Engineer: The target is a ribosomal L7Ae/L30e/S12e/Gadd45 family protein from Candidatus Limadaptatus.

Target sequence: MSENEKKEMIKLLKVSPKVVGSKQVSRGISEGTIGCVIVAEDAERGLKKRLVTAATEAGLRVLTAPNMEWLGRNAGIEVGAAAVGIERAGGQDTDCTCKG

Starting nanobody: QVQLVESGGGSVQAGGSLRLSCAASGYTSSINLMAWFRQAPGKGDERVAVIRIKYEVTNYADSVKGRFTISQDNAKNTVYLQMNSLKPEDTALYYCASQGLFSPPNGEYNWGQGTQVTVSS

This is the structural model for those sequences.
Amino acid sequence: MSENEKKEMIKLLKVSPKVVGSKQVSRGISEGTIGCVIVAEDAERGLKKRLVTAATEAGLRVLTAPNMEWLGRNAGIEVGAAAVGIERAGGQDTDCTCKG
Amino acid sequence: QVQLVESGGGSVQAGGSLRLSCAASGYTSSINLMAWFRQAPGKGDERVAVIRIKYEVTNYADSVKGRFTISQDNAKNTVYLQMNSLKPEDTALYYCASQGLFSPPNGEYNWGQGTQVTVSS
Repeated sequence: MSENEKKEMIKLLKVSPKVVGSKQVSRGISEGTIGCVIVAEDAERGLKKRLVTAATEAGLRVLTAPNMEWLGRNAGIEVGAAAVGIERAGGQDTDCTCKG
Repeated sequence: QVQLVESGGGSVQAGGSLRLSCAASGYTSSINLMAWFRQAPGKGDERVAVIRIKYEVTNYADSVKGRFTISQDNAKNTVYLQMNSLKPEDTALYYCASQGLFSPPNGEYNWGQGTQVTVSS
């Protein structure tokens, strides 16, 4: 993962409302409140597959963080995190601009 | 820039099978997701199959589940759509599409030219 990609992910984690933890991310996907899912590379494989599958069914962006410790730290918690969900702005545009 | 070229479309009787191919070229290292869309006459685009390259996670529209399979050959930068048990309602122009790592779900795709699939009863 490039340094620019790390910087973009840190920006998302620091400035966006978010949920932390696989259960909260799963709930957010099913409720339509999540616009982007971040999973840690070293998270348990079955967990990653389940979350990425749910995110893909919902048409969400999926990013991969270097590891659980990095993801937890940048999400503002003292422990590792397997997954983080970036919340959408309710009822508004996409969380990204489409320009040619 | 990524270029996508579809092949494998054609005419087939209901119950038949076709296999579509989508070859990617150019800046293919940027591709994170590949998809097949279709547009039937008088309808909007429908995303029928998706594959996330890194995780090999697939997803299908309800209308094609159990009949269509998306797969990849990373050595050839190619994805396939195996279409079995074809129905007349599968008649459409099928498009290959790709997205990069930070593309939003409803954001910019790189599109192929499309390949026609016609299923007669």

Analyst: All structures and outcomes here are model predictions, with no experimental test behind them.

Engineer: Numbering sequentially along each chain, what does P105T do in the binder's CDR3?

Analyst: Predicted binding is essentially unchanged. Neither version has a reliable placement on the target, and the starting design remains the running best.

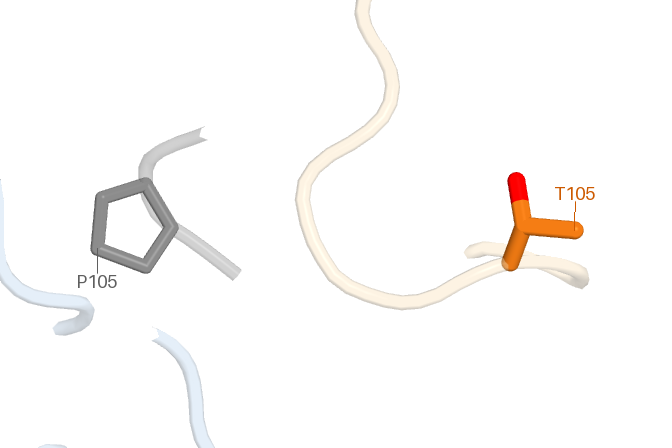
P105T, with the old binder overlaid on the new pose: old side chains are gray, new ones orange and target residues blue, though none is near enough to show here. Only one of the repeated predictions is pictured each time, with dashes for its possible hydrogen bonds; some don't hold up in repeat predictions, and the text doesn't count them.

Engineer: And Y55S, in CDR2?

Analyst: It is a poorer predicted binder. An aromatic ring is gone, but neither design docks convincingly, so contacts cannot explain the loss.

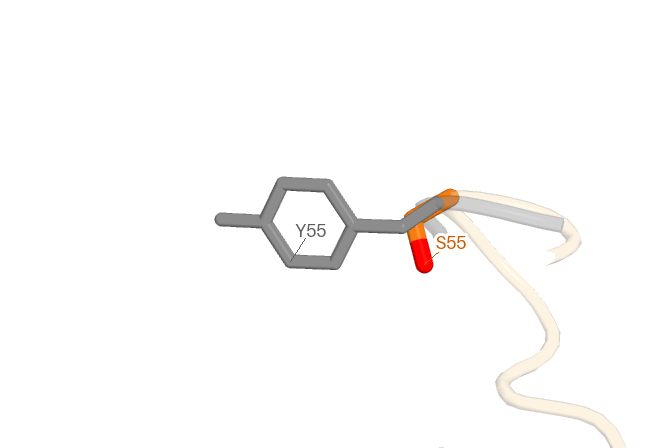
Y55S, with the old binder overlaid on the new pose and no target residue within range.

Engineer: What about N32Q+L101F, in CDR1 and CDR3?

Analyst: The modelled interface improves, making this the running best. A defined pose emerges: F101 rests against target E5, E8 and L63, and its backbone hydrogen-bonds to target R61. Q32 only grazes target V62. The ring plausibly suits the leucine and the glutamates' carbon stems, but neither mutation can be credited alone.

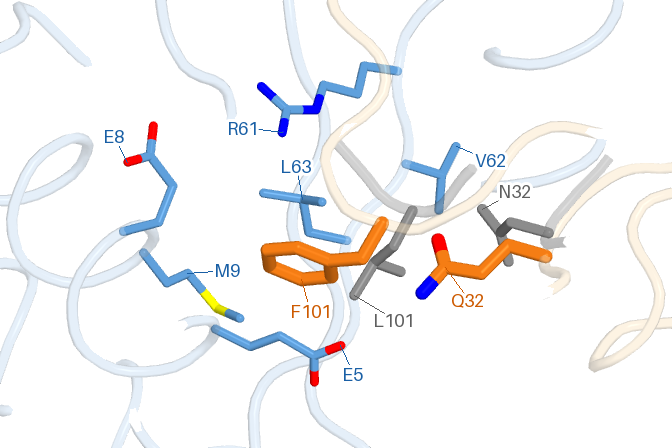
N32Q+L101F, with target E5, E8, M9, R61, V62 and L63.

Engineer: How does Y55K+Y109S fare?

Analyst: It brings a large predicted loss, and docking becomes uncertain. Binder Y55 lies against target V39 and V52 and hydrogen-bonds to T64, while Y109 in CDR3 has no consistent contact. Lysine probably suits those valines poorly, though either mutation could contribute.

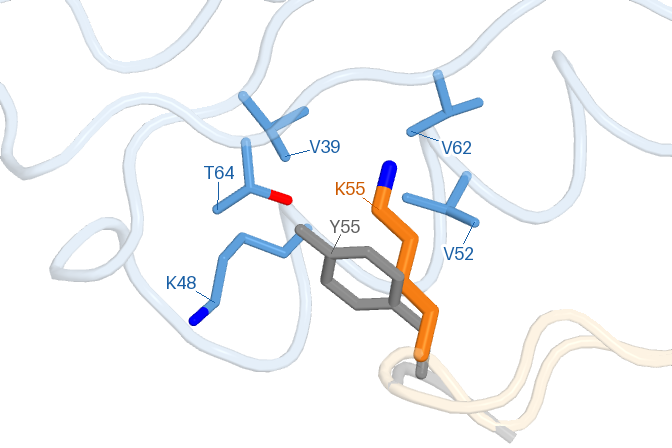
Y55K from the double mutant, overlaid on the earlier pose near target V39, V52 and T64.

Engineer: What happens with V57S in CDR2?

Analyst: The modelled interface deteriorates sharply. Binder V57 nestles against K49, V52 and T53 on a target helix. Serine leaves no dependable pose, perhaps because it offers too little nonpolar surface.

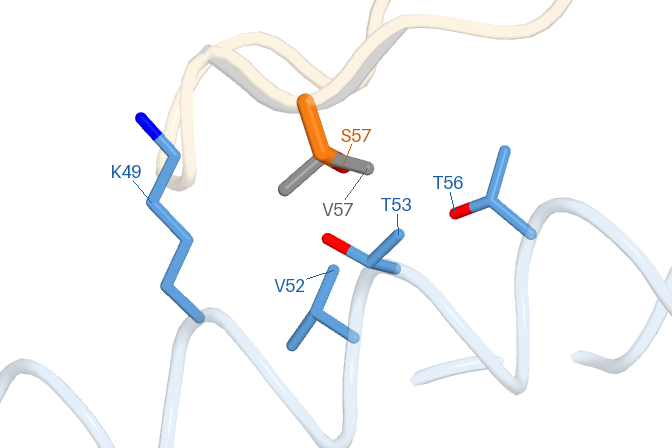
V57S, overlaid on the earlier pose beside target K49, V52, T53 and T56.

Engineer: And F102S in CDR3?

Analyst: That is a predicted loss. Binder F102 covers N4, E5 and E8 on the target's first helix. With serine the placement is unclear, suggesting that even this polar surface benefits from a broad side chain lying across it.

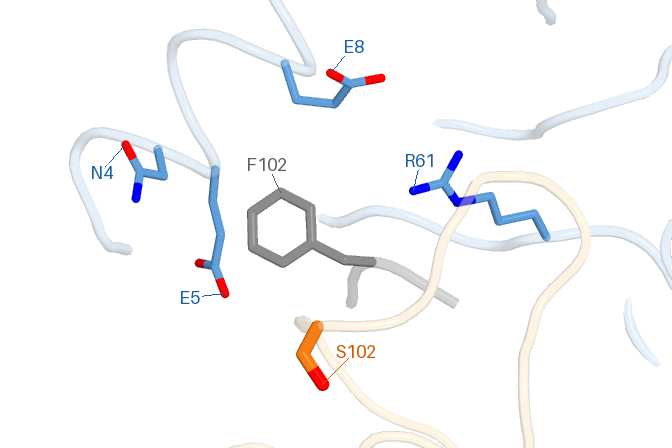
F102S, overlaid on the earlier pose near target N4, E5, E8 and R61.

Engineer: What does Q99L do in the same loop?

Analyst: It gives a better predicted binder and becomes the running best. The contacts don't explain why: neither side chain consistently reaches the target, and binder F101 even loses its backbone hydrogen bond to target R61.

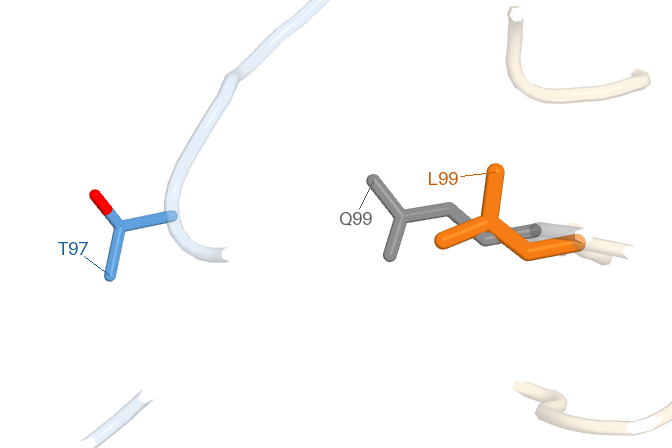
Q99L, with target T97.

Engineer: How about P105L+N106S, further along CDR3?

Analyst: The pair is a poorer predicted binder. Neither position holds a lasting target contact before or after. Replacing proline might loosen the loop, but that is conjecture.

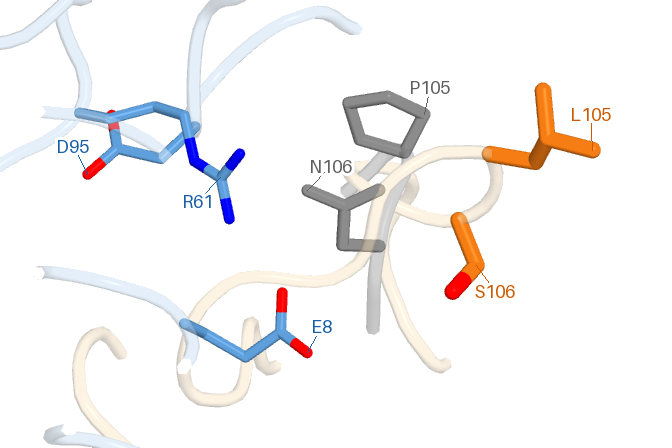
P105L+N106S, with target E8, R61 and D95.

Engineer: What comes of K54E in CDR2?

Analyst: A large predicted loss follows, with no trustworthy pose. Binder K54 forms a salt bridge with target E41, so reversing its charge probably turns attraction into repulsion.

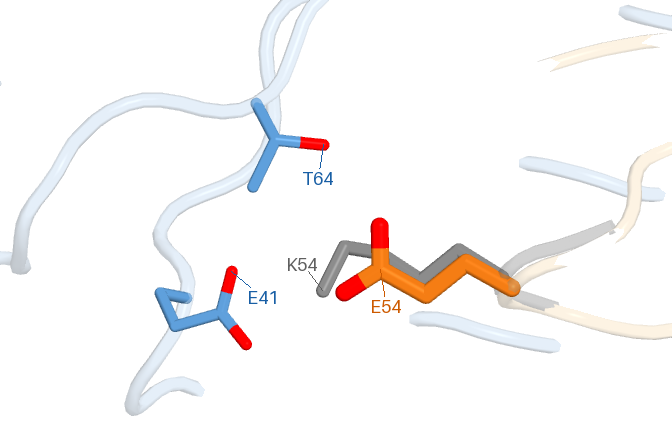
K54E, overlaid on the earlier pose beside target E41 and T64.

Engineer: And Y55R+F102M?

Analyst: This is a much poorer predicted binder, without a settled placement. Binder Y55 contacts target V39, K48 and V52 and hydrogen-bonds to T64, while F102 meets target E5 and E8. Flexible chains may be poor substitutes for those flat rings, but the two effects cannot be separated.

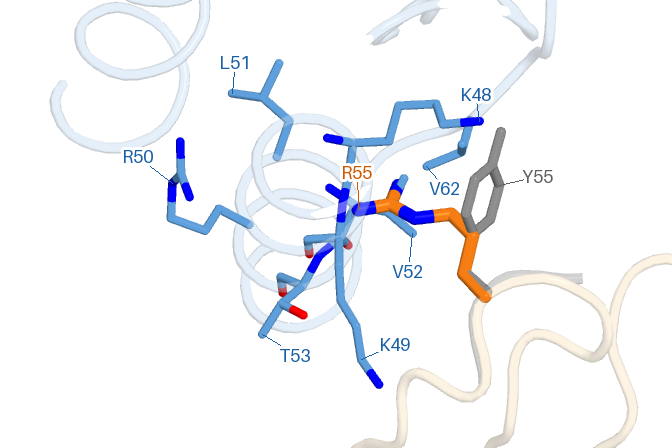
Y55R from the double mutant, overlaid on the earlier pose near target K48, V52 and V62.

Engineer: What about R52W+V57K, both in CDR2?

Analyst: The modelled interface deteriorates badly, and the pose becomes unreliable. Binder R52 hydrogen-bonds to target T56 and the L60 backbone and leans on V62; binder V57 sits against target K49, V52, T53 and T56. Tryptophan could crowd the site, lysine could repel target K49, or both.

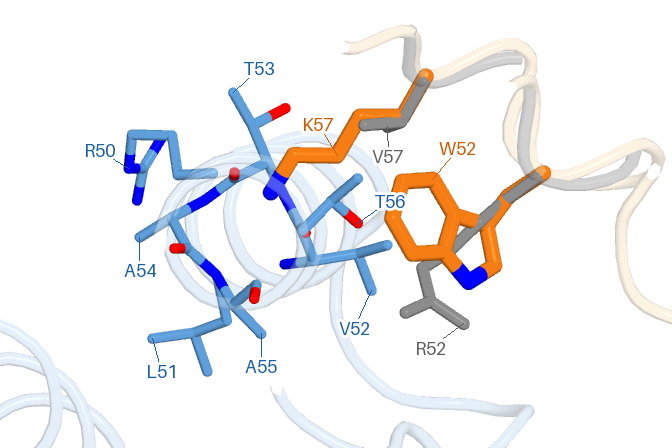
R52W+V57K, overlaid on the earlier pose near target V52, T53 and T56.

Engineer: How does V57I compare with the running best?

Analyst: It is a far poorer predicted binder. Isoleucine adds just one carbon, yet valine's fit against target K49, V52, T53 and T56 gives way to uncertain docking. Since serine also loses, the site seems to demand both the right size and nonpolar character.

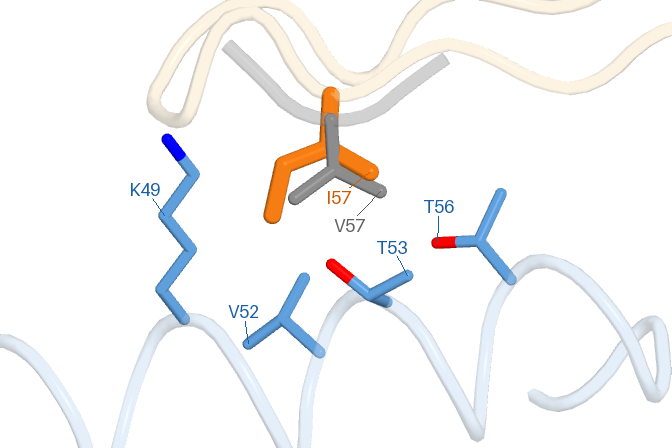
V57I, with target K49, V52, T53 and T56.

Engineer: And L33V in CDR1?

Analyst: The result is a predicted loss. Binder L33 has no regular target partner, whereas valine brushes target D95, and binder F101 regains its backbone hydrogen bond to target R61. Those added contacts leave the decline unexplained.

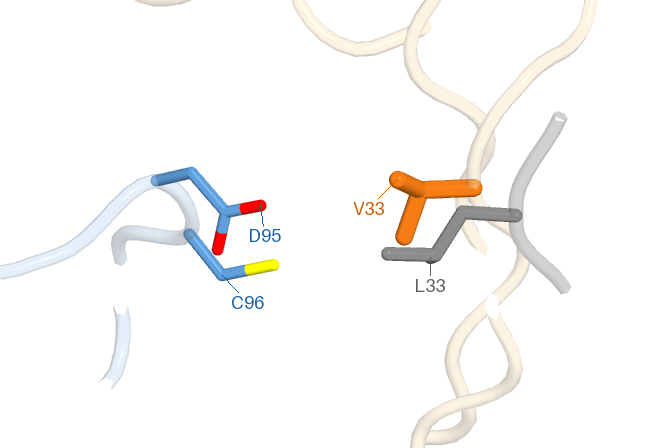
L33V, with target D95 and C96.

Engineer: What does V50T do in CDR2?

Analyst: It causes a steep predicted loss, with no clear docking. Binder V50 only skims target T56, which hardly accounts for so much. Threonine has a similar shape, so its hydroxyl may be unwelcome in a nonpolar spot.

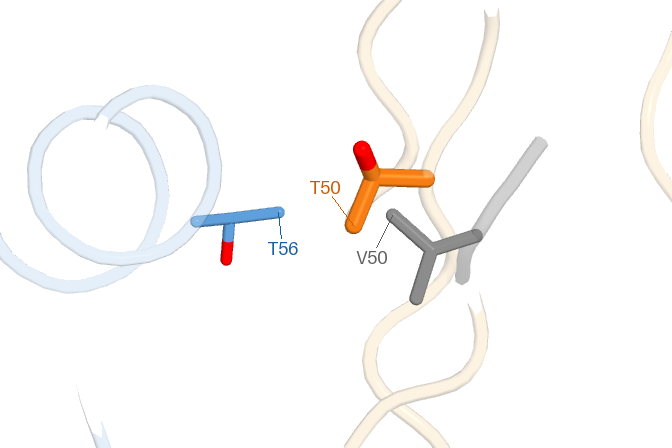
V50T, with target T56.

Engineer: And K54Y?

Analyst: The modelled interface deteriorates markedly. The salt bridge to target E41 shrinks to a glancing contact. Binder L99 gains contact with target R61 and F102 with target M9, but F101 loses target E5 and L63. Together with K54E, this suggests that the positive charge matters.

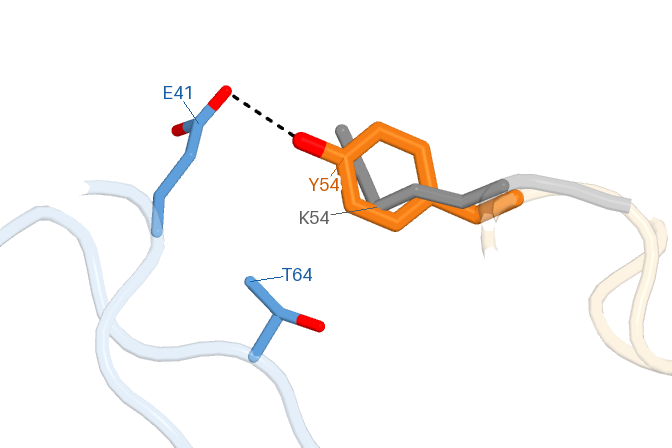
K54Y, with target E41 and T64.

Engineer: How does F101Y+Y109G turn out?

Analyst: It is a much poorer predicted binder, and its placement is doubtful. Binder F101 tucks against target E5, E8, M9 and L63, while Y109 has no stable contact. An added hydroxyl may not suit that partly nonpolar patch, or glycine may loosen CDR3.

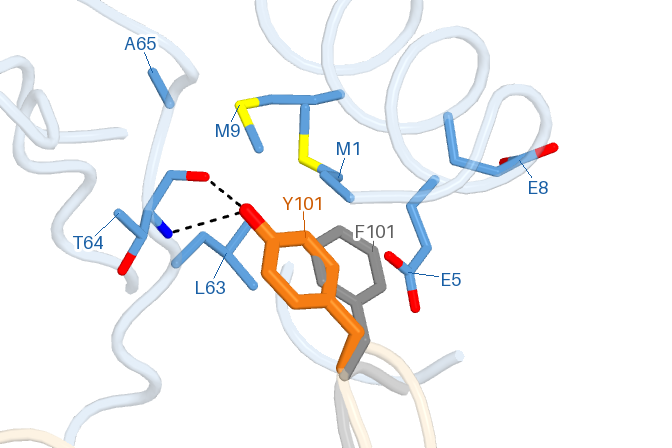
F101Y from the double mutant, with target M1, E5, E8, M9 and L63.

Engineer: What about E56I+P105I, in CDR2 and CDR3?

Analyst: The predicted loss is large, leaving no credible pose. Binder E56 lightly contacts target K49, and P105 has no persistent partner. Lost charge attraction or altered loop shape could contribute, but such sparse contacts settle little.

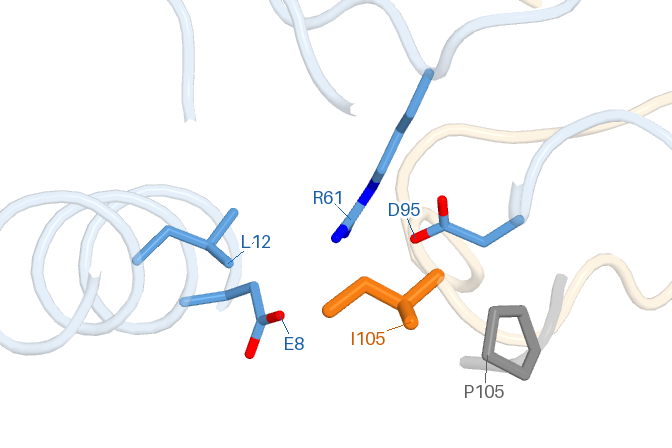
P105I from the double mutant, overlaid on the earlier pose near target E8, L12, R61 and D95.

Engineer: And R52S in CDR2?

Analyst: That brings a large predicted gain and becomes the running best. Arginine's hydrogen bonds to target T56 and L60 and its contact with V62 disappear; serine merely grazes target V52 and T56. The pose shifts: binder Q32 now meets target L63, and L33 meets target L60 and R61, while Y55 leaves target V39 and K48. Shedding bulk may let the binder settle into a better fit, worth more than those bonds.

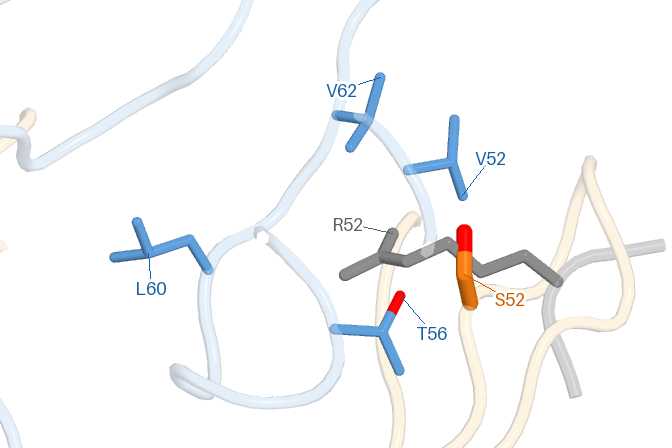
R52S, with target V52, T56, L60 and V62.

Engineer: Which design is best overall?

Analyst: The one carrying N32Q+R52S+Q99L+L101F. It is a far better predicted binder than the start, and its interface is modelled with confidence.

Final sequence: QVQLVESGGGSVQAGGSLRLSCAASGYTSSIQLMAWFRQAPGKGDERVAVISIKYEVTNYADSVKGRFTISQDNAKNTVYLQMNSLKPEDTALYYCASLGFFSPPNGEYNWGQGTQVTVSS

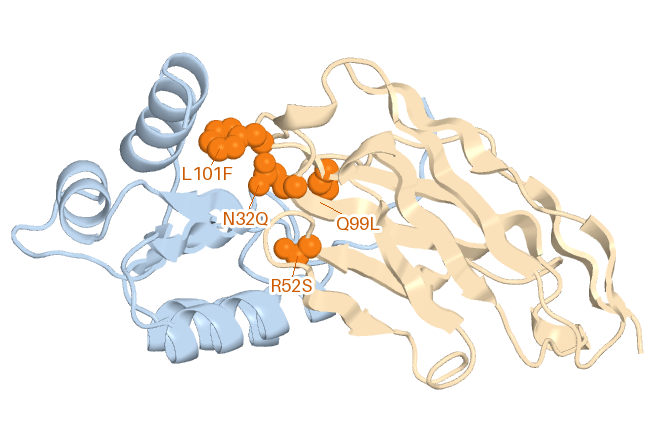
The final complex, with the target pale blue, the binder pale orange and side chains that differ from the start as orange spheres.

Engineer: What does this target want from a binder?

Analyst: In CDR2, the predictions favor a positive K54 opposite target E41, and an aromatic Y55 that covers target V52 and V62 while hydrogen-bonding to T64. They also favor compact, nonpolar valines at binder positions 50 and 57 against the helix bearing target T56, and a small serine at 52.

In CDR3, they favor phenylalanines: F101 against target M1, E5, E8, M9 and L63, and F102 across N4, E5 and E8. Target R61 hydrogen-bonds to the backbones of binder G100, F101 and S103 and is flanked by binder L33 and L99, both preferred as leucines. Binder P105, N106 and Y109 also reach the target in the final pose, as does the framework, including a salt bridge from R47 to target D95. These contacts are not probed in that pose.

The predictions argue against removing the binder's charge at 54, swapping its interface rings for small or flexible side chains, adding polarity at 50 or 57, enlarging 57 even slightly, or keeping a bulky arginine at 52 for the sake of its hydrogen bonds.